The target is a bacterial helix-turn-helix domain protein.

Target sequence: MIQLDIVFGAPVRYIQSMAEEIKRLFTVNEACTYLSISRMSLYRMMERKEIAPVKIGNRTLFDKRDLDEFIEKAKK

Starting design, an 81-residue minibinder: SNELEEAREDMEEFAEELAAGGISVDEIARLMARFVLSESRRYTDEAVRIMARELRRAGIRGVDEIVPKGRRAIREIRAEQ

Structure prediction before any mutation:
């Protein structure tokens, strides 16, 4: 029988997809990985006002929606 | 733990990236300002001093011009936020 994956609750793929939907804020390194760009490129994007960081305390972060919007604009 | 001590290796790496880029003093100053604010919004004066040393070690010329431009850029960016 192949029901072992079902017995342990939600499939691993479903859990990973759900975590991705919840994540809203990315560090500089996480944003660079997400966009597949260098840190210098990310700072240049900030200088050009192509993306605005989110400031929480002493942390500089990026909203996933803003990263996704940049990707959509880059398709054009 | 010391926020700037954790960032010191990263500052050295970023200075090397700037040195390799073939970019102007003005752009270096503004990119450094963005980097410093991303690493430490509380200790920017000390972070700029550390970056100045790392920029010199990486072979960047004109650091005496970069530093005041970078401090000015930091103030401008903070005023926007």
């Amino acid at each position: 029988m192949i029901q072992l994956d079902i017995v342990f609750g939600a499939p691993v793929r479903y859990i990973q997809s759900m975590a991705e939907e919840i994540k809203r804020l990315f560090t500089v390194n996480e944003a660079c990985t997400y966009l597949s760009i260098s840190r210098m490129s990310l700072y240049r994007m900030m200088e050009r006002k192509e993306i605005a960081p989110v400031k929480i305390g002493n942390r500089t972060l990026f909203d996933k929606r803003d990263l996704d919007e940049f990707i959509e604009k880059a398709k054009k | 733990s010391n926020e700037l001590e954790e960032a010191r290796e990263d500052m050295e790496e970023f200075a090397e990236e700037l040195a390799a880029g073939g970019i102007s003093v003005d752009e270096i100053a503004r990119l450094m300002a963005r980097f410093v604010l991303s690493e430490s919004r509380r200790y920017t004066d000390e972070a700029v001093r550390i970056m100045a040393r790392e920029l010199r070690r990486a072979g960047i010329r004109g650091v005496d011009e970069i530093v005041p431009k970078g401090r000015r850029a930091i103030r401008e960016i903070r005023a926007e936020q």

None of the binders described here has been made or assayed, and all structures and effects on binding are computed predictions.

## Candidate 1: D10N

D10N is predicted to be strongly beneficial. In the starting design, D10 on the binder's first helix forms a salt bridge with target R39. Asparagine has nearly the same shape but no charge, and it rests against that arginine without the ionic pairing. Nearby, binder E17 gains a hydrogen bond to the backbone of target M40, binder E39 gains one to target Y43, and binder S38 reaches target T60. Binder R34 and R41 lose their packing with target E47 and K55, respectively.

Target R39 starts out with binder E13 and E17 as additional acidic partners, so the charge at position 10 may be surplus. Removing it plausibly lets the neighboring side chains settle into better hydrogen bonds. D10N becomes the reference.

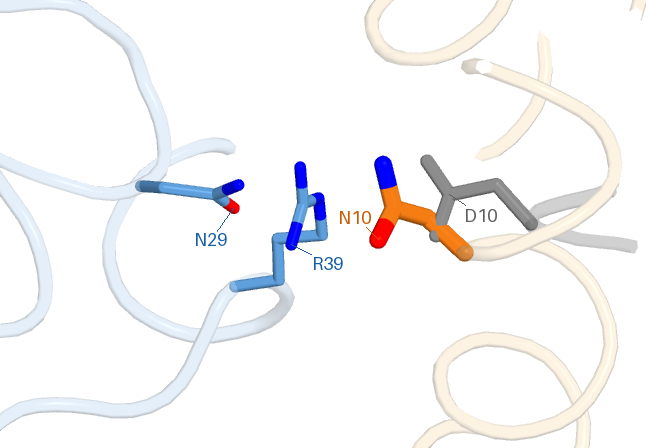
D10N beside target N29 and R39, with the old side chain in gray, the new one in orange and target residues in blue. Dashes in these pictures mark polar contacts in a single prediction; some don't hold up in repeat predictions, and the text doesn't count them.

## Candidate 2: R30P + R34Y

R30P + R34Y scores far below the reference. Both arginines lie on the binder's second helix and form salt bridges with target E47. Proline and tyrosine still touch that glutamate but cannot offset its charge, and binder E27 now sits close to it, acid beside acid. Y34 keeps the contact with target M46 but lets go of target Y43, while binder E17 loses its hydrogen bond to the target backbone.

Proline also lacks the amide hydrogen that a helix needs. Helix strain and the lost charge pairing are both plausible causes, and neither substitution is kept.

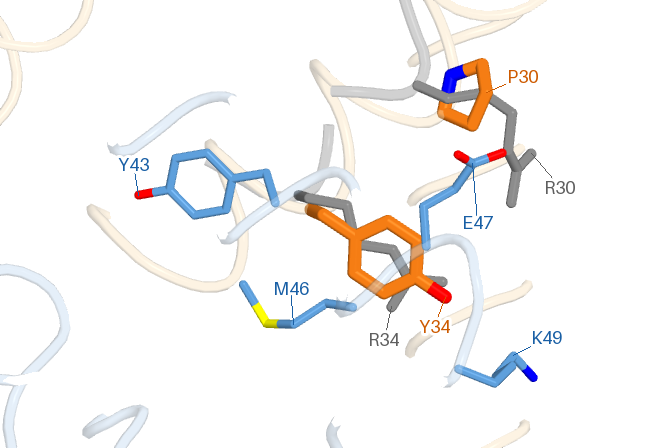
R34Y and R30P with target Y43, M46, E47 and K49.

## Candidate 3: R30M + R41S

The pair R30M + R41S is predicted to be deleterious. Methionine preserves the nonpolar reach of binder R30 and still lies against target E47, but the salt bridge is gone. In the loop after the second helix, serine removes the positive charge that binder R41 holds near target K55, and it only grazes target N58. The salt bridge from binder E80 to target K49 also disappears.

Relieving a repulsion should help in principle, so the lost ion pairs are the likelier explanation, although the two substitutions are not tested separately. The reference remains D10N.

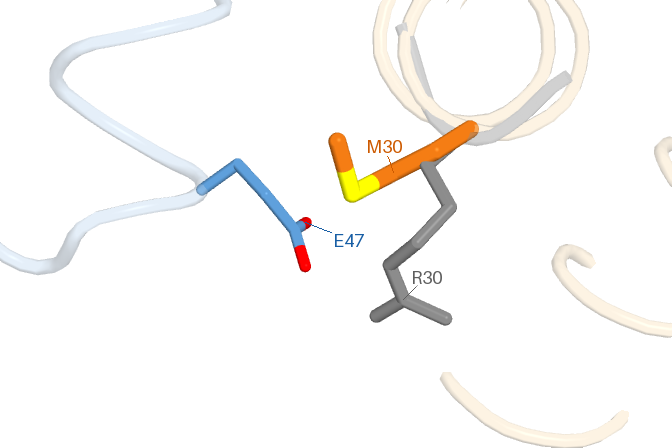
R30M next to target E47.

## Candidate 4: R34G + E80A

R34G + E80A is predicted to be severely damaging. In the reference, binder R34 lies across target Y43 and M46 and pairs with target E47, while E80 on the binder's fourth helix pairs with target K49. The candidate has no reliably predicted binding arrangement, so its new contacts cannot be read.

Glycine removes an entire side chain from the interface and tends to loosen a helix, and alanine cannot make the bridge to the lysine. Either loss could contribute, and both substitutions are dropped.

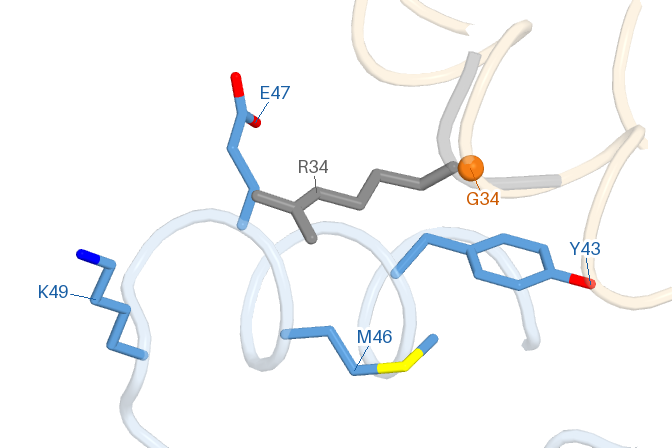
R34G with target Y43, M46, E47 and K49.

## Candidate 5: R34H + S38A

R34H + S38A scores above the reference. Binder H34 retains the contacts with target Y43 and M46, lies against target E47 and replaces the salt bridge to it with a hydrogen bond. The largely neutral histidine also avoids the like-charge approach of R34 to target K49. One turn along the helix, binder A38 touches target Y43 and T60 just as serine does.

Histidine seems to supply both a ring for packing and a polar partner for the glutamate. Alanine favors the helix and sheds a hydroxyl that makes no evident hydrogen bond to the target. The credit cannot be divided, and both substitutions join D10N in the reference.

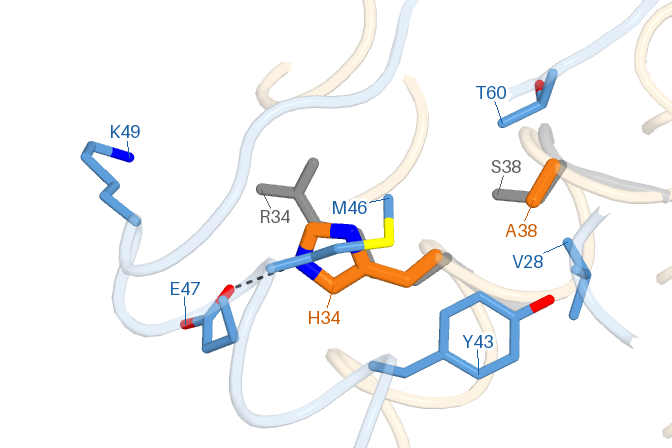
R34H and S38A among target V28, Y43, M46, E47, K49 and T60.

## Candidate 6: E17S + A38V

With E17S + A38V, the design scores well below the reference. Binder E17 lies along target M40 and hydrogen-bonds to its backbone and to target S38. Serine is too short to do the same and only brushes the methionine. Binder V38 adds target V28 and M46 to the contacts that alanine makes, but binder F14 and F35 both come away from target R39.

The loss may reflect the missing hydrogen bonds, or a branched side chain that suits the helix poorly and shifts the fit. The pair is discarded.

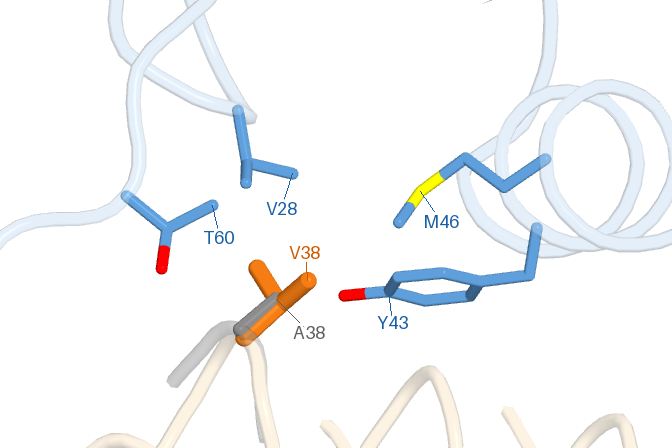
A38V with target V28, Y43, M46 and T60.

## Candidate 7: R30Y

On its own, R30Y is predicted to be highly deleterious. Binder R30 provides both packing and a salt bridge at target E47, and with tyrosine in its place the complex can no longer be modelled with confidence.

This single substitution shows that position 30 matters in its own right. Together with the proline and methionine candidates, it suggests that the glutamate needs a flexible, positively charged partner here. The reference keeps R30.

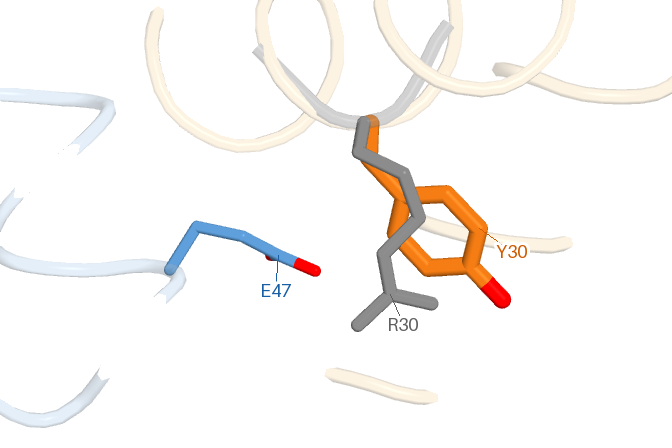
R30Y beside target E47.

## Candidate 8: G21A + R41P

G21A + R41P is predicted to be advantageous. Binder G21, toward the end of the first helix, has no consistent contact with the target, whereas the methyl group of alanine meets target M40. In the binder's loop, proline removes the positive charge near target K55 and sits against target N58.

Both substitutions probably reduce backbone flexibility while adding a small contact. Serine at position 41 also removes the charge, but it offers little packing and comes paired with R30M, so the value of charge removal alone is unresolved. G21A and R41P are both carried into the reference.

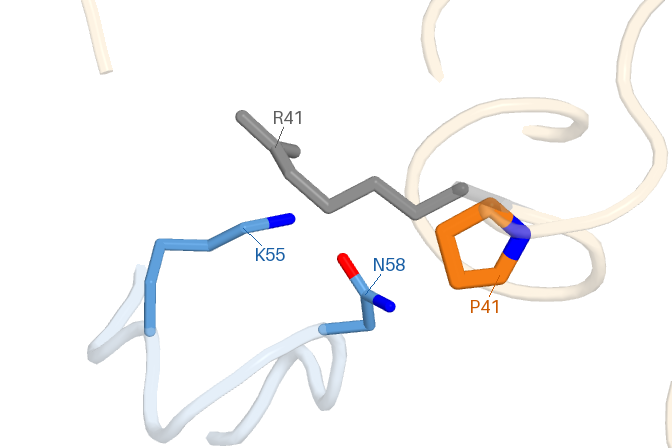
R41P with target K55 and N58.

## Candidate 9: F14I + L18Q

F14I + L18Q scores far below the reference. Binder F14 spans target R39, M40 and Y43, and binder L18 adds a hydrophobic contact with the same methionine. The prediction gives no dependable placement for the substituted binder.

Isoleucine lacks the broad, flat face of phenylalanine, and glutamine brings a polar amide to a nonpolar contact. Together they probably undermine the hydrophobic cluster around target M40. Neither is retained.

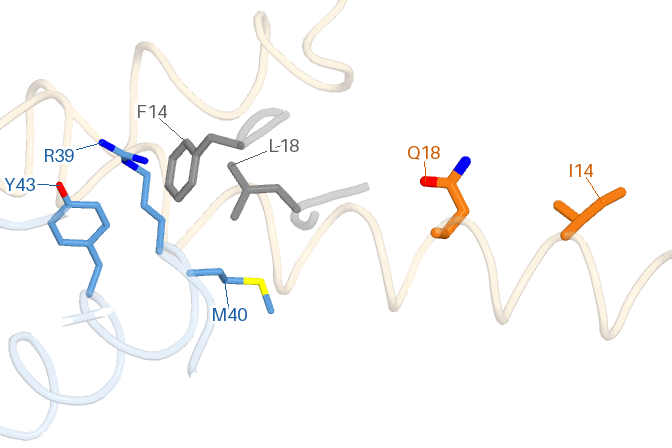
F14I and L18Q near target R39, M40 and Y43, with the candidate overlaid on the reference pose.

## Candidate 10: E27A + E39S

The prediction for E27A + E39S is strongly damaging. On the binder's second helix, E27 forms a salt bridge with target R44. Binder E39 lies against target R39, pairs with its charge and hydrogen-bonds to target Y43. Without these glutamates, the binding mode is too uncertain to describe.

Alanine and serine have neither the reach nor the charge to engage the arginines in this way, which probably explains the result. Unlike the acid at position 10, at least one of these appears to be needed, and the reference keeps both.

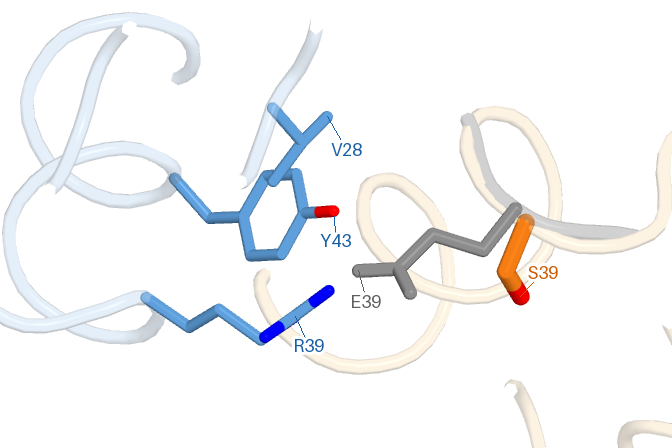
E39S near target V28, R39 and Y43, with the candidate superimposed on the reference pose.

## Candidate 11: F14A + R30L

F14A + R30L falls a long way below the reference in score. Binder A14 still touches target M40 but cannot reach target R39 or Y43. Binder L30 rests against target E47 without a salt bridge. The disturbance spreads, as binder E17 loses its bond to the backbone of target M40, binder A21 leaves that residue, and binder H34 leaves target M46.

Both substitutions preserve some contact while giving up what seems to matter, the aromatic surface at position 14 and the charge at position 30. The reference is unchanged.

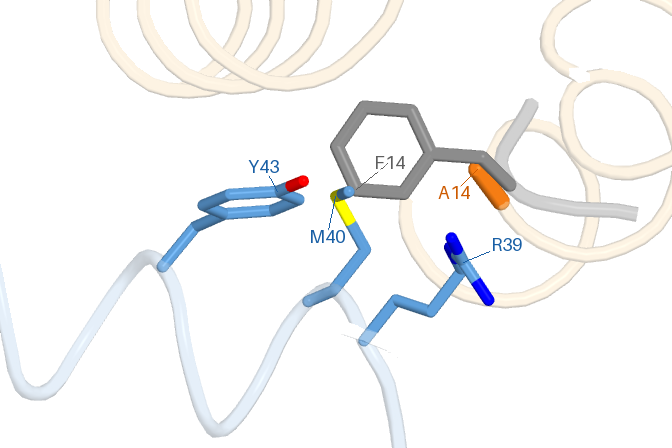
F14A with target R39, M40 and Y43.

## Candidate 12: A38Y

A38Y is predicted to be deleterious by a wide margin. Tyrosine keeps the contacts of binder A38 with target Y43 and T60, extends to target M46 and P53, and adds a hydrogen bond involving the backbone at target T60. However, binder H34 loses both its contact with target M46 and its hydrogen bond to target E47, and binder E39 no longer lies against target R39.

The large ring appears to gain its contacts by displacing its neighbors. A longer list of contacts at one position does not ensure a better interface, and A38 stays.

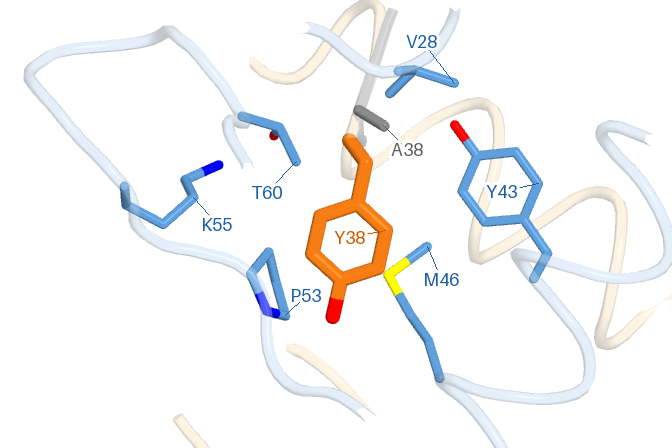
A38Y among target V28, Y43, M46, P53, K55 and T60.

## Candidate 13: A21E + A38E

The double substitution A21E + A38E scores much lower than the reference. Binder E21 keeps the contact with target M40 and adds a salt bridge to target R44. Binder E38 lies against target Y43, M46 and T60, hydrogen-bonds with T60 and pairs with target K55.

These contacts look favorable and do not explain the outcome. One possibility is that stripping water from carboxylates in partly nonpolar sites costs more than the new bonds return. A poor fit at position 38 would also agree with the valine and tyrosine results. Both alanines remain.

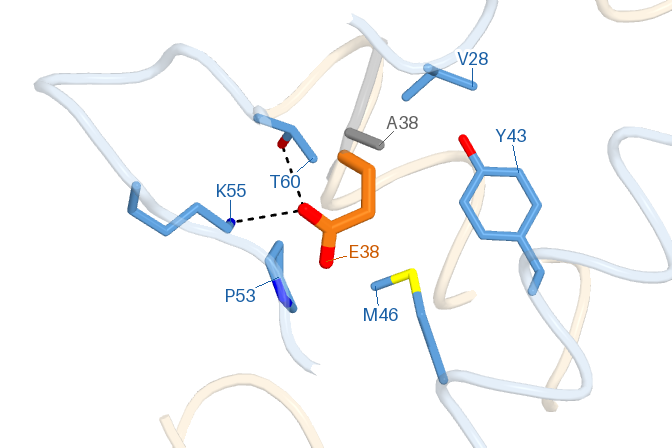
A38E with target V28, Y43, M46, P53, K55 and T60.

## Candidate 14: F14W + E17W

F14W + E17W is predicted to be very damaging. Both tryptophans touch target M40, but binder W14 gives up target R39 and Y43, and binder W17 lacks the glutamate's hydrogen bond to the target backbone. Binder A21 also loses target M40, and binder F35 loses target R39.

Two bulky rings a helical turn apart probably crowd the methionine and keep the surrounding residues from seating. Aromatic character at position 14 does not seem sufficient in this setting, and the pair is not adopted.

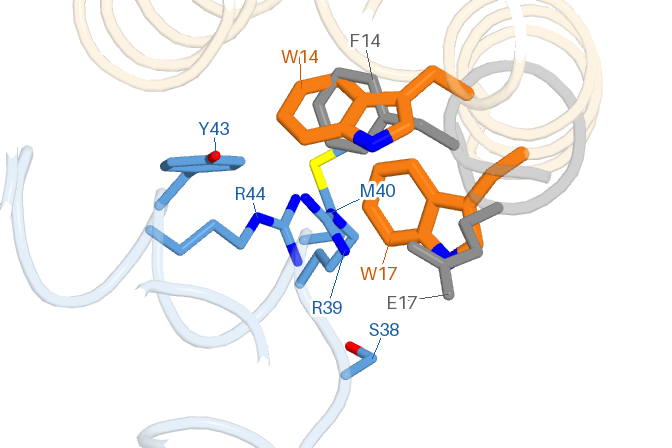
F14W and E17W with target S38, R39, M40, Y43 and R44.

## Candidate 15: E27Y + E39Q

E27Y + E39Q scores far beneath the reference. Binder Y27 leans on target E47 in place of the salt bridge to target R44. Binder Q39, although close to glutamate in size, has no lasting contact with the target. Binder E13 and E17 take over the pairing with target R39, but E17 abandons target M40 and binder N10 loses the arginine.

This resembles the starting design's arrangement around target R39. It suggests that an acid at binder position 39 frees E17 to bond with the target backbone, though the loss at position 27 may matter as well. Both substitutions are set aside.

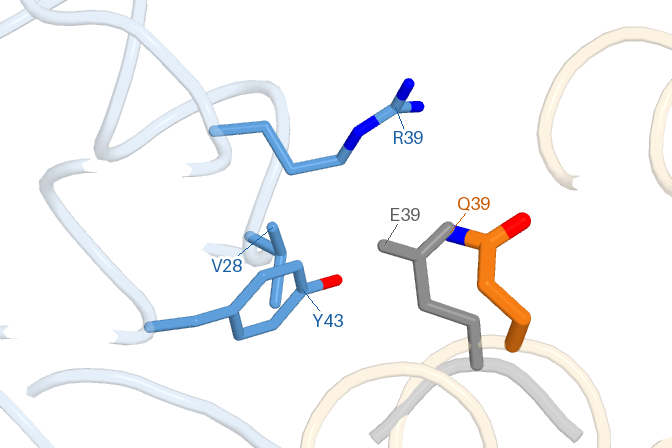
E39Q with target V28, R39 and Y43.

## Candidate 16: N10E + F14L

N10E + F14L is predicted to be strongly deleterious. In the reference, binder N10 and F14 both lie against target R39, and the phenylalanine also covers target M40 and Y43. No trustworthy model of the complex emerges for this candidate.

Glutamate restores the charge whose removal is favorable in candidate 1, and leucine offers hydrophobicity without a flat ring. Either could be responsible, and neither is kept.

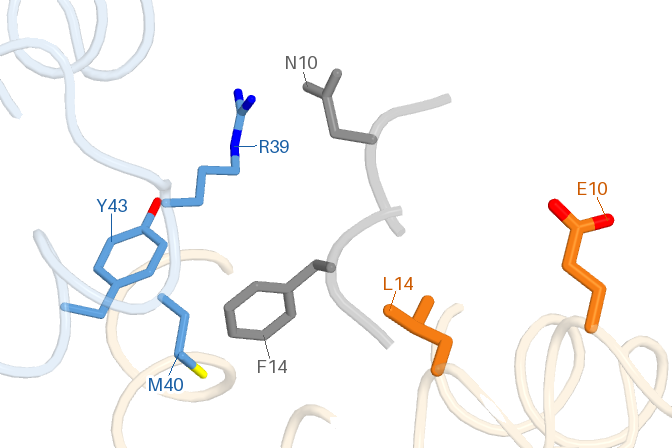
F14L and N10E near target R39, M40 and Y43, with the candidate laid over the reference pose.

## What the predictions favor

The best design is candidate 8, which carries D10N + G21A + R34H + S38A + R41P. It scores far above the starting design, and its interface is predicted with confidence.

Final sequence: SNELEEARENMEEFAEELAAAGISVDEIARLMAHFVLAESPRYTDEAVRIMARELRRAGIRGVDEIVPKGRRAIREIRAEQ

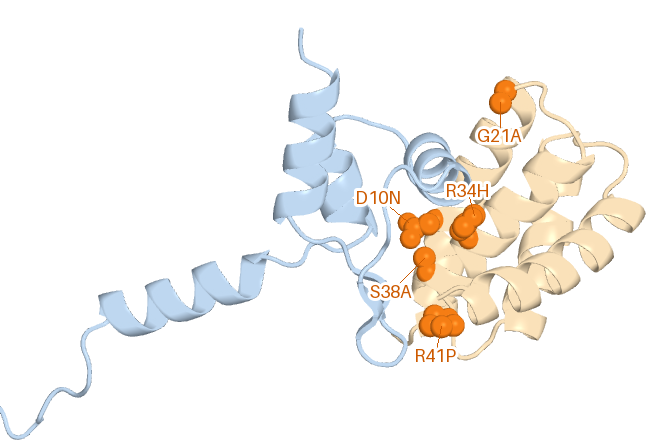
The final complex, with the target in pale blue, the binder in pale orange and the side chains that differ from the start as orange spheres.

The predictions favor close hydrophobic packing around target M40 and Y43, supplied by binder F14, L18, A21, L31 and F35. Phenylalanine appears to suit position 14 best, since every candidate that replaces it scores far lower, though each also carries a second substitution.

Around this core, the placement of charge seems to count for more than the number of salt bridges. Target R39 is best served by neutral N10 and acidic E39 on the binder, with binder E17 bonding to the backbone of target M40. Target R44 pairs with binder E27, and target K49 with binder E80. Target E47 favors a positive charge from binder R30 and a hydrogen bond from binder H34. The site between target Y43 and T60 prefers a small residue such as binder A38, and binder P41 suits the loop beside target N58.

The predictions argue against an uncharged residue at binder position 30, anything larger than alanine or serine at 38, paired bulky rings at 14 and 17, and removing the acids at 27 and 39 together. Positive binder side chains near target K49 and K55 are probably also best avoided, although the evidence for that comes only from paired substitutions.